Side-chain choices in a minibinder for the N-glycosidase YbiA

Target sequence, N-glycosidase YbiA: MDDEPLLFYRVGDEFGEFSNFAAYPIRVDGKRWPTSEHYFQAQKFARAKDASKHVEAIRTVRSPMVAARMGRDRKRPLRRDWESVKDQVMMKALRAKFEQHADLRALLLSTGERELVEHTVNDRYWADGGDGSGKNKLGRLLMRLRDELRA

Starting sequence of the 68-residue binder: MTVRERIEELMREYIEELKKPVSNDLRFEAIDEVAEILEEAGVPLAEANLIEEEKKAELERRFGPMPR

Computed backbone of the complex, before any changes:
């Protein structure tokens, strides 16, 4: 059966639940995070000088857009190994999100074997770059998680 | 004034400032302030996310793509 790729990006659109910005709190490392985006951005600083200050500042803002901006702030000390761990950090956040919310687990499984694509011009690593040329790492991790949850 | 009216007024002010040669930081400041208004007003996070996303999209249409 030929199913079209499932494109997602905005929290307000169909399958917006797959966005890291979606309001599905997760519990990871003994703490509550308002969204998977908060966890992901905070881990950029988890091993840096004054790590607990930066991590708590990001965890305690409400908006995931604010958390994302804080994670891009070059004045914060990015951990030296970030590029080597970022996929693992994302996958840990996604596992928590889809395992801790039964409705999300069911939604992810309901996508069957469809290709999942984060569709935006704004990112070529996590997303498809808008034209399909990006790496779509978020979609690839979601598809891997879907396979893991099915087993 | 309703929360929605406050946000529209704020957006108009930022849009006027963004017509000047200013840094990209101003667009993020606008969204930060929208987020603060929504939090202060007690709007639930899921609803606040939709509004913040709407206003970010409005800035993107006028001034080009913004990082996620």
């Amino acid at each position: 059966m030929d199913d079209e790729p499932l494109l997602f990006y905005r929290v307000g659109d169909e399958f917006g639940e797959f966005s890291n910005f979606a309001a599905y709190p997760i519990r990871v490392d003994g703490k509550r995070w308002p969204t998977s985006e908060h966890y992901f951005q905070a881990q950029k600083f988890a091993r840096a000088k004054d790590a607990s200050k930066h991590v708590e500042a990001i965890r305690t803002v409400r908006s995931p857009m604010v958390a994302a901006r804080m994670g891009r702030d070059r004045k914060r000390p990015l951990r030296r190994d970030w590029e080597s761990v970022k996929d693992q950090v994302m996958m840990k956040a996604l596992r928590a999100k889809f395992e801790q919310h039964a409705d999300l687990r069911a939604l992810l499984l309901s996508t069957g074997e469809r290709e999942l694509v984060e569709h935006t011009v704004n990112d070529r690593y996590w997303a498809d770059g808008g034209d399909g040329s990006g790496k779509n790492k978020l979609g690839r991790l979601l598809m891997r998680l879907r396979d893991e949850l099915r087993a | 004034m309703t929360v929605r009216e406050r946000i529209e007024e704020l957006m108009r002010e930022y849009i006027e400032e963004l017509k000047k040669p200013v840094s990209n930081d101003l667009r993020f400041e606008a969204i930060d302030e929208v987020a603060e208004i929504l939090e202060e007003a007690g709007v639930p996070l899921a609803e606040a996310n939709l509004i913040e996303e709407e206003k970010k999209a409005e800035l993107e249409r006028r001034f080009g793509p913004m990082p996620r």

The target's site combines a helical stretch bearing Pro64, Met65, Arg69 and Arg72 with loops bearing Arg10, Val11, Phe21, Ala23, Arg62 and Asn122. The binder meets it with its second and third helices and its tail. All structures and binding effects here are computed, not measured. Each trial alters the parent, meaning the best design so far.

Problem. Briefly: what does glutamate in place of the binder's Asn49 do to binding?

Solution. It greatly impairs predicted binding. Asn49, in the third helix, hydrogen-bonds to the backbone of target Phe21 and rests on Pro64. The variant has no reliable pose, but a charge probably suits this largely nonpolar spot poorly.

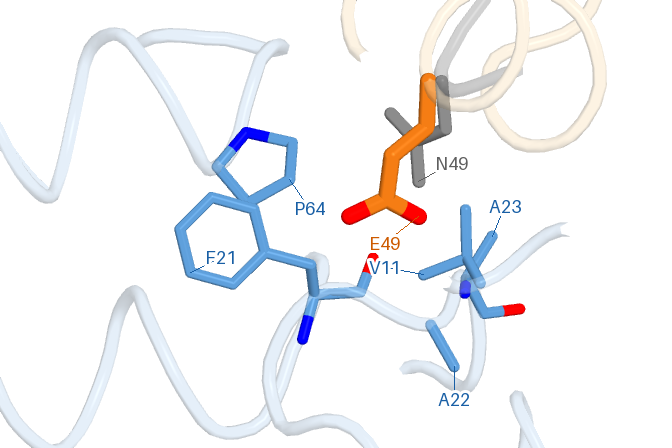
Glutamate in place of Asn49, overlaid on the parent's pose near target Phe21 and Pro64, with the old side chain gray, the new orange and target residues blue. Here and below, any dashes link polar atoms that lie close in one sampled model; the text follows the consensus of the predictions, so the two can differ.

Problem. If we swap in tryptophan for the binder's Glu39, does it hold the target any differently?

Solution. Yes, its predicted hold is far weaker. Glu39, in the second helix, lies against target Arg62. No dependable complex emerges; perhaps the ring is too bulky, or the negative charge is missed.

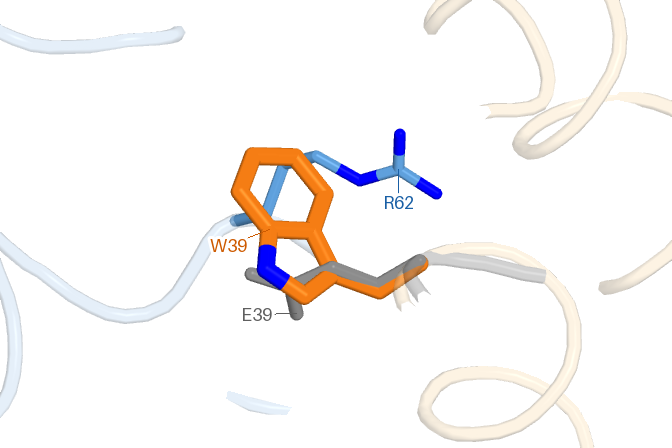
Tryptophan in place of Glu39, overlaid on the parent's pose beside target Arg62.

Problem. Does asparagine in place of the binder's Glu53 make the association less stable?

Solution. Yes, much less stable in the model. From the third helix, Glu53 touches target Arg10, Val11 and Met65 and hydrogen-bonds to the backbone of Val11 and Gly12. Asparagine, apparently too short, loses those bonds and the Arg10 contact. A new contact between binder Arg68 and target Trp126 does not compensate.

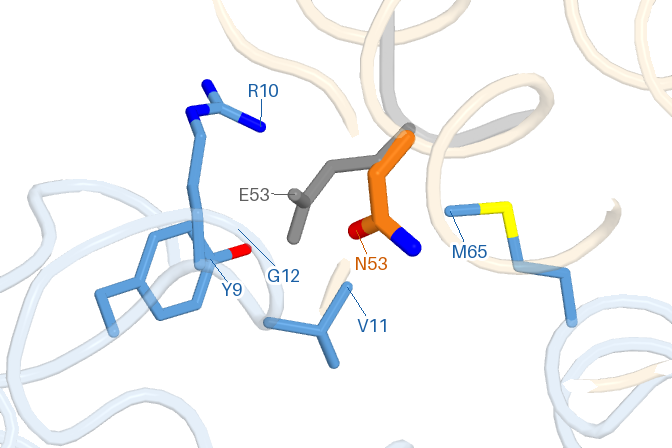
Asparagine in place of Glu53, with target Arg10, Val11, Gly12 and Met65.

Problem. If the binder carried proline in place of Asn49, would binding get stronger?

Solution. No, it is predicted to weaken sharply, with no trustworthy pose. Proline cannot donate asparagine's hydrogen bond to target Phe21 and may distort the helix.

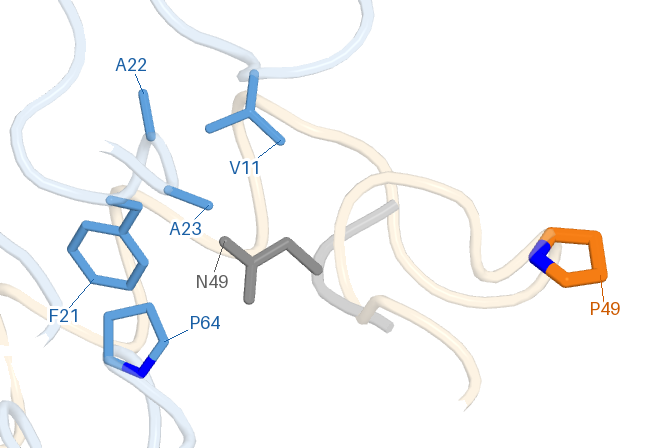
Proline in place of Asn49, overlaid on the parent's pose near target Phe21 and Pro64.

Problem. Estimate whether isoleucine in place of the binder's Asn49 improves, impairs or maintains binding.

Solution. It likely improves it. Isoleucine gives up the bond to target Phe21, keeps the Pro64 contact and adds Val11 and Ala23. Nonpolar packing seems worth more here than the hydrogen bond. This variant becomes the parent.

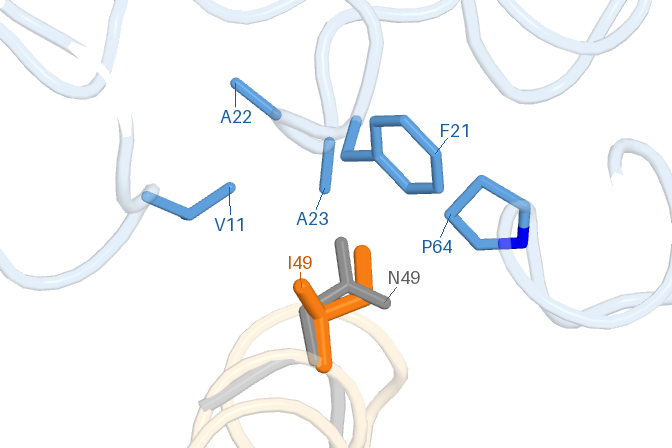
Isoleucine in place of Asn49, among target Val11, Ala23 and Pro64.

Problem. Briefly: how do glutamine in place of the binder's Phe28 and isoleucine in place of its Leu38 affect binding?

Solution. They severely impair modelled binding, leaving the pose uncertain. In the parent's second helix, Phe28 lies against target Arg69 and Arg72, while Leu38 only grazes Arg62. Losing the ring is a plausible cause, but the pair cannot be separated.

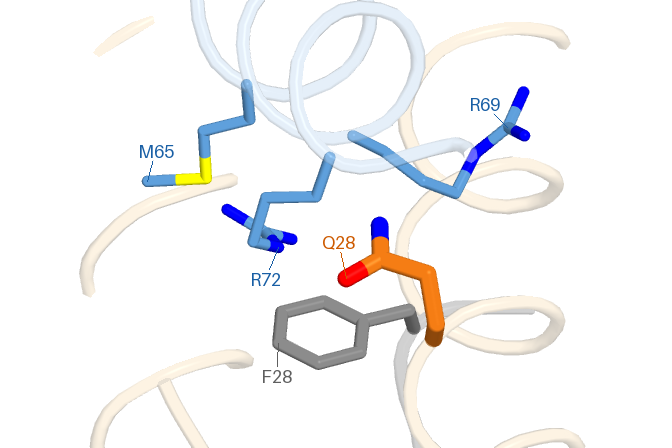
Glutamine in place of Phe28, overlaid on the parent's pose near target Arg69 and Arg72.

Problem. If we swap in lysine for the binder's Glu53 and tyrosine for its Glu60, does its hold change?

Solution. Yes, it is expected to lose much of its hold, and no pose is convincing. Lysine cannot accept the hydrogen bonds from target Val11 and Gly12, and brings positive charge near Arg10. Tyrosine removes the third-helix carboxylate that bonds to target Asn122. Either could be responsible.

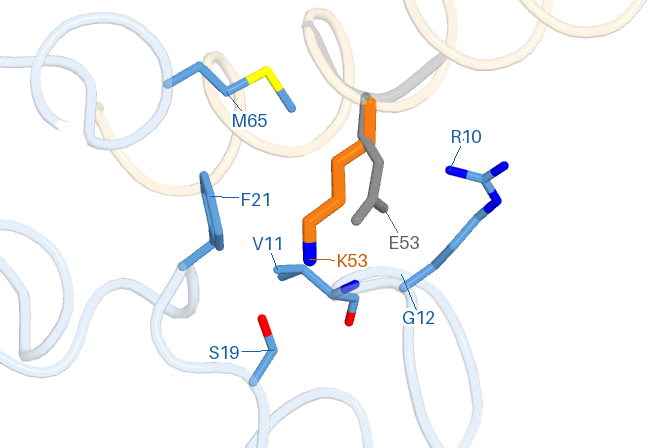
Lysine in place of Glu53, overlaid on the parent's pose near target Arg10, Val11 and Gly12.

Problem. Does serine in place of the binder's Ala48 make the association less stable?

Solution. Yes, predicted stability falls steeply, and the variant cannot be placed reliably. Ala48 hardly reaches target Arg62, so contacts do not explain this. Serine may support the third helix less well.

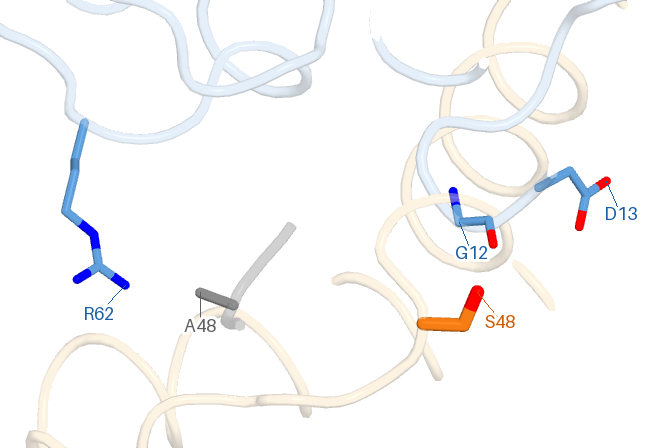
Serine in place of Ala48, overlaid on the parent's pose with target Gly12, Asp13 and Arg62.

Problem. If the binder carried tyrosine in place of Phe28 and valine in place of Ile49, would binding get stronger?

Solution. No, predicted binding stays about the same. Tyrosine keeps the ring against target Arg69 and Arg72, and valine keeps Val11 and Pro64 but misses Ala23. Binder Arg68 loses its backbone hydrogen bond to target Arg72. These conservative substitutions seem tolerable together, but the parent stays.

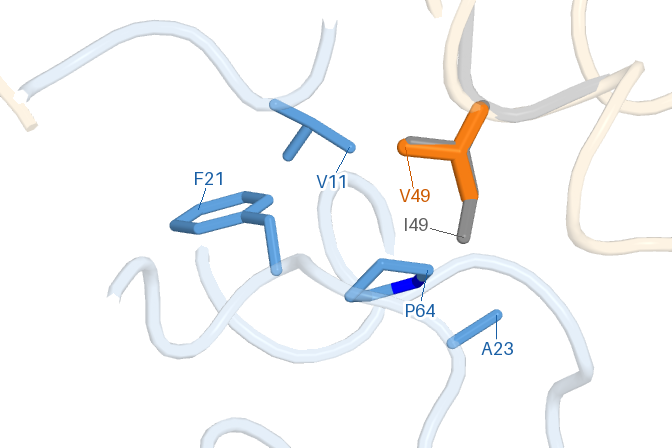
Valine in place of Ile49, with target Val11, Ala23 and Pro64.

Problem. Estimate whether methionine in place of the binder's Leu45, with leucine in place of its Glu52, improves, impairs or maintains binding.

Solution. It likely impairs it greatly. In the third helix, methionine keeps Leu45's contacts with target Ala23 and Arg62 and adds Pro34. Leucine still touches target Met65 but lacks Glu52's hydrogen bond to Ser63, and binder Arg68 leaves target Asp123. The missing bond may matter, though neither substitution is tested alone.

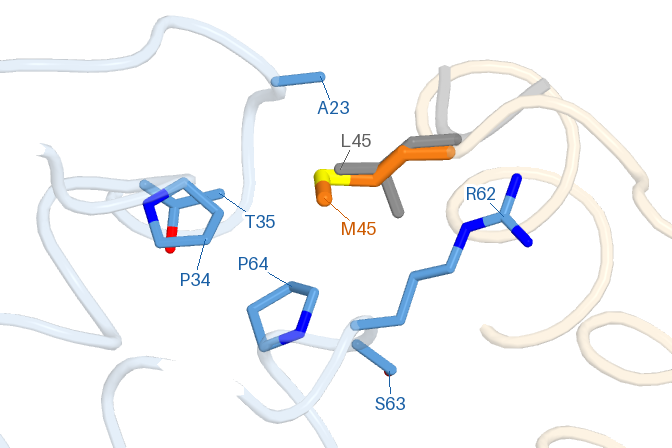
Methionine in place of Leu45, near target Ala23, Pro34 and Arg62.

Problem. Briefly: what do glutamine in place of the binder's Arg6 and glutamate in place of its Asn24 do to binding?

Solution. They improve predicted binding. These positions, in the first and second helices, make no lasting target contact before or after, so contacts offer no explanation. A more negative binder might suit this arginine-rich site. Both substitutions join the parent.

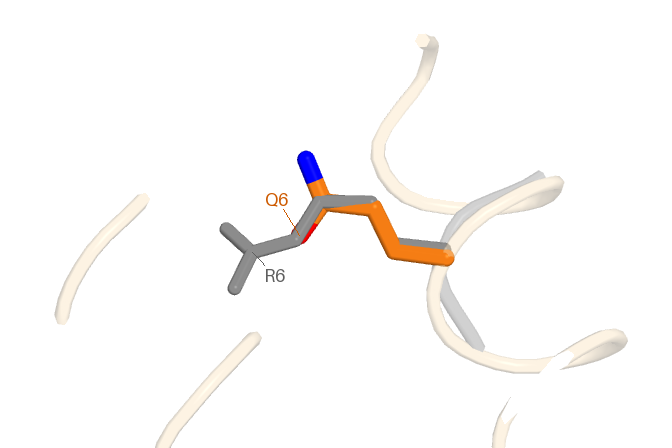
Glutamine in place of Arg6, with no target residue near enough to draw.

Problem. If we swap in leucine for the binder's Phe28, does it hold the target any differently?

Solution. Yes, its computed hold weakens. Leucine touches target Arg69 and adds a backbone hydrogen bond to it, but loses Arg72. A flat ring probably lies against arginine better than a branched chain does.

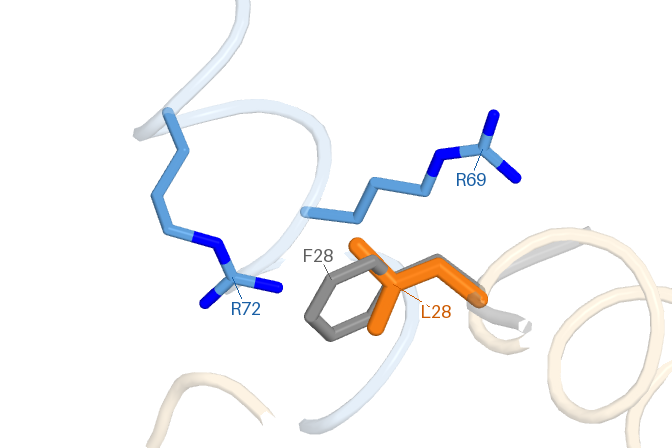
Leucine in place of Phe28, beside target Arg69 and Arg72.

Problem. Does phenylalanine in place of the binder's Ile49 make the association less stable?

Solution. Yes, it is predicted to be less stable. The ring keeps target Val11 and Pro64 and trades Ala23 for Phe21 and Met65. Meanwhile binder Glu52 leaves target Met65, and binder Glu29 loses a salt bridge to target Arg69. The larger side chain may crowd its neighbors.

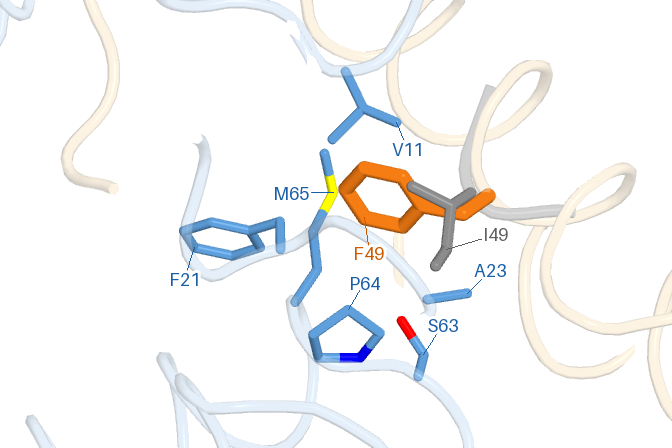
Phenylalanine in place of Ile49, among target Val11, Phe21, Pro64 and Met65.

Problem. If the binder carried methionine in place of Phe28 and glycine in place of Ala48, would binding get stronger?

Solution. No, modelled binding becomes far weaker, without a credible pose. Methionine removes the ring facing target Arg69 and Arg72, and glycine may loosen the third helix. Their shares of the loss are unknown.

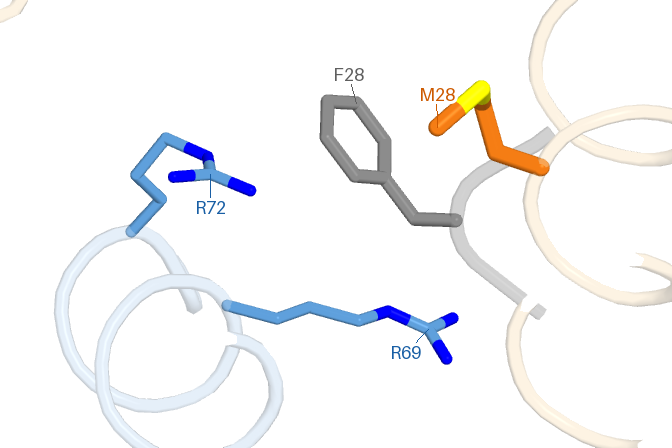
Methionine in place of Phe28, overlaid on the parent's pose beside target Arg69 and Arg72.

Problem. Estimate whether glutamate in place of the binder's Asp25 improves, impairs or maintains binding.

Solution. It likely impairs it. Either second-helix residue only brushes target Arg69. Binder Glu29 loses its salt bridge to that arginine, but the contacts give no firm explanation.

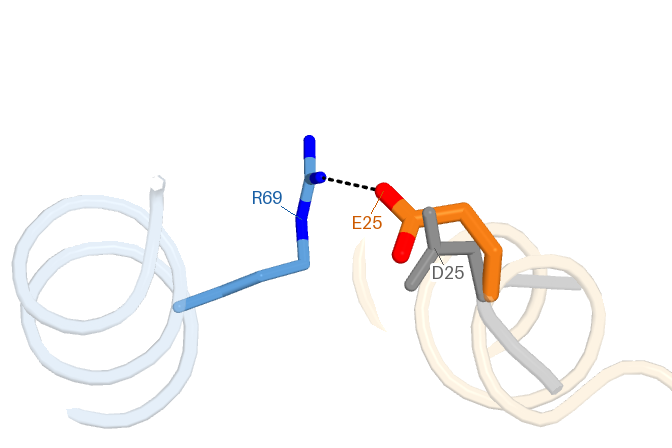
Glutamate in place of Asp25, near target Arg69.

Problem. Briefly: how does phenylalanine in place of both Leu45 and Leu50 of the binder affect binding?

Solution. It heavily impairs predicted binding. Phe45 adds target Pro34 and Thr35 to Ala23 and Arg62, while Phe50 adds Gly12 to Val11. Binder Glu29 again loses its bridge to target Arg69. Despite the wider contact, one or both rings may be too bulky.

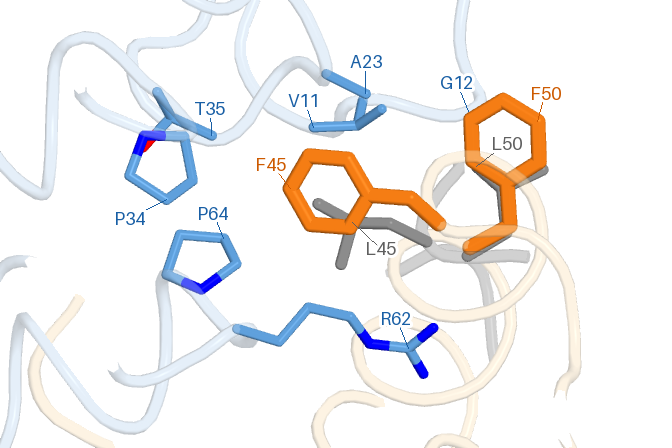
Phenylalanines in place of Leu45 and Leu50, with target Val11, Gly12, Ala23, Pro34, Thr35 and Arg62.

Problem. If we swap in histidine for the binder's Lys56, does it hold the target any differently?

Solution. Yes, it is predicted to hold on better. This third-helix position still touches target Met65 and now hydrogen-bonds to Arg10, plausibly because a mostly neutral histidine suits an arginine neighbor better than lysine does. Binder Arg68 gains hydrogen bonds to target Tyr9 and Ser19. The gain comes although binder Phe28 and the backbone of Arg68 lose target Arg72, and binder Glu29 loses its bridge to target Arg69, so those contacts seem dispensable. Histidine is kept.

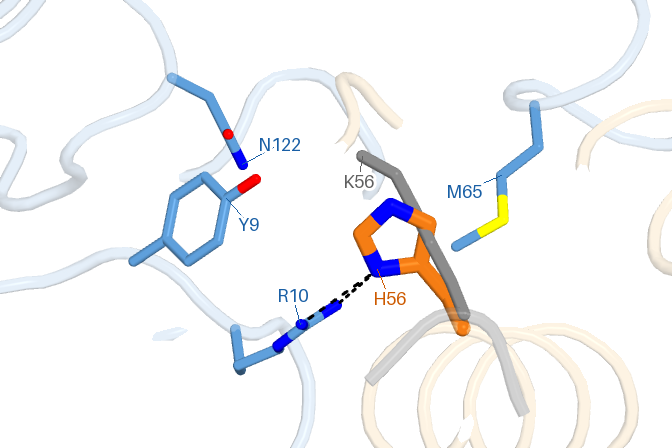
Histidine in place of Lys56, with target Arg10 and Met65.

The best design overall carries Gln6, Glu24, Ile49 and His56. Its modelled interface is confident, and its predicted binding is far better than the starting design's.

Final sequence: MTVREQIEELMREYIEELKKPVSEDLRFEAIDEVAEILEEAGVPLAEAILIEEEKHAELERRFGPMPR

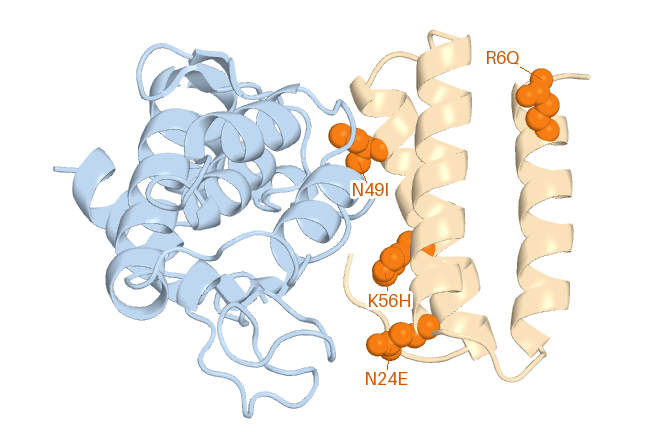
The final complex, with the target pale blue, the binder pale orange and side chains that differ from the start as orange spheres.

The predictions favor a medium, branched nonpolar side chain at binder position 49, against target Val11, Ala23 and Pro64, and an aromatic ring at 28, against target Arg69. They favor glutamate at 53 for the target's Val11–Gly12 backbone, histidine at 56 for target Arg10, and glutamate at 39 beside target Arg62. Evidence for binder Leu45, Leu50, Glu52 and Glu60 comes only from paired substitutions, but supports keeping them. Binder Ile31 on target Met65, binder Asp32 on target Arg69, and binder Arg68 among target Tyr9, Ser19 and Glu118 also carry the interface, though they are never varied.

The predictions argue against glutamate, proline or phenylalanine at binder position 49, against shortening Glu53, and against adding bulk merely to gain contacts. Even binder Ala48 and Asp25, which scarcely meet the target, appear best left alone.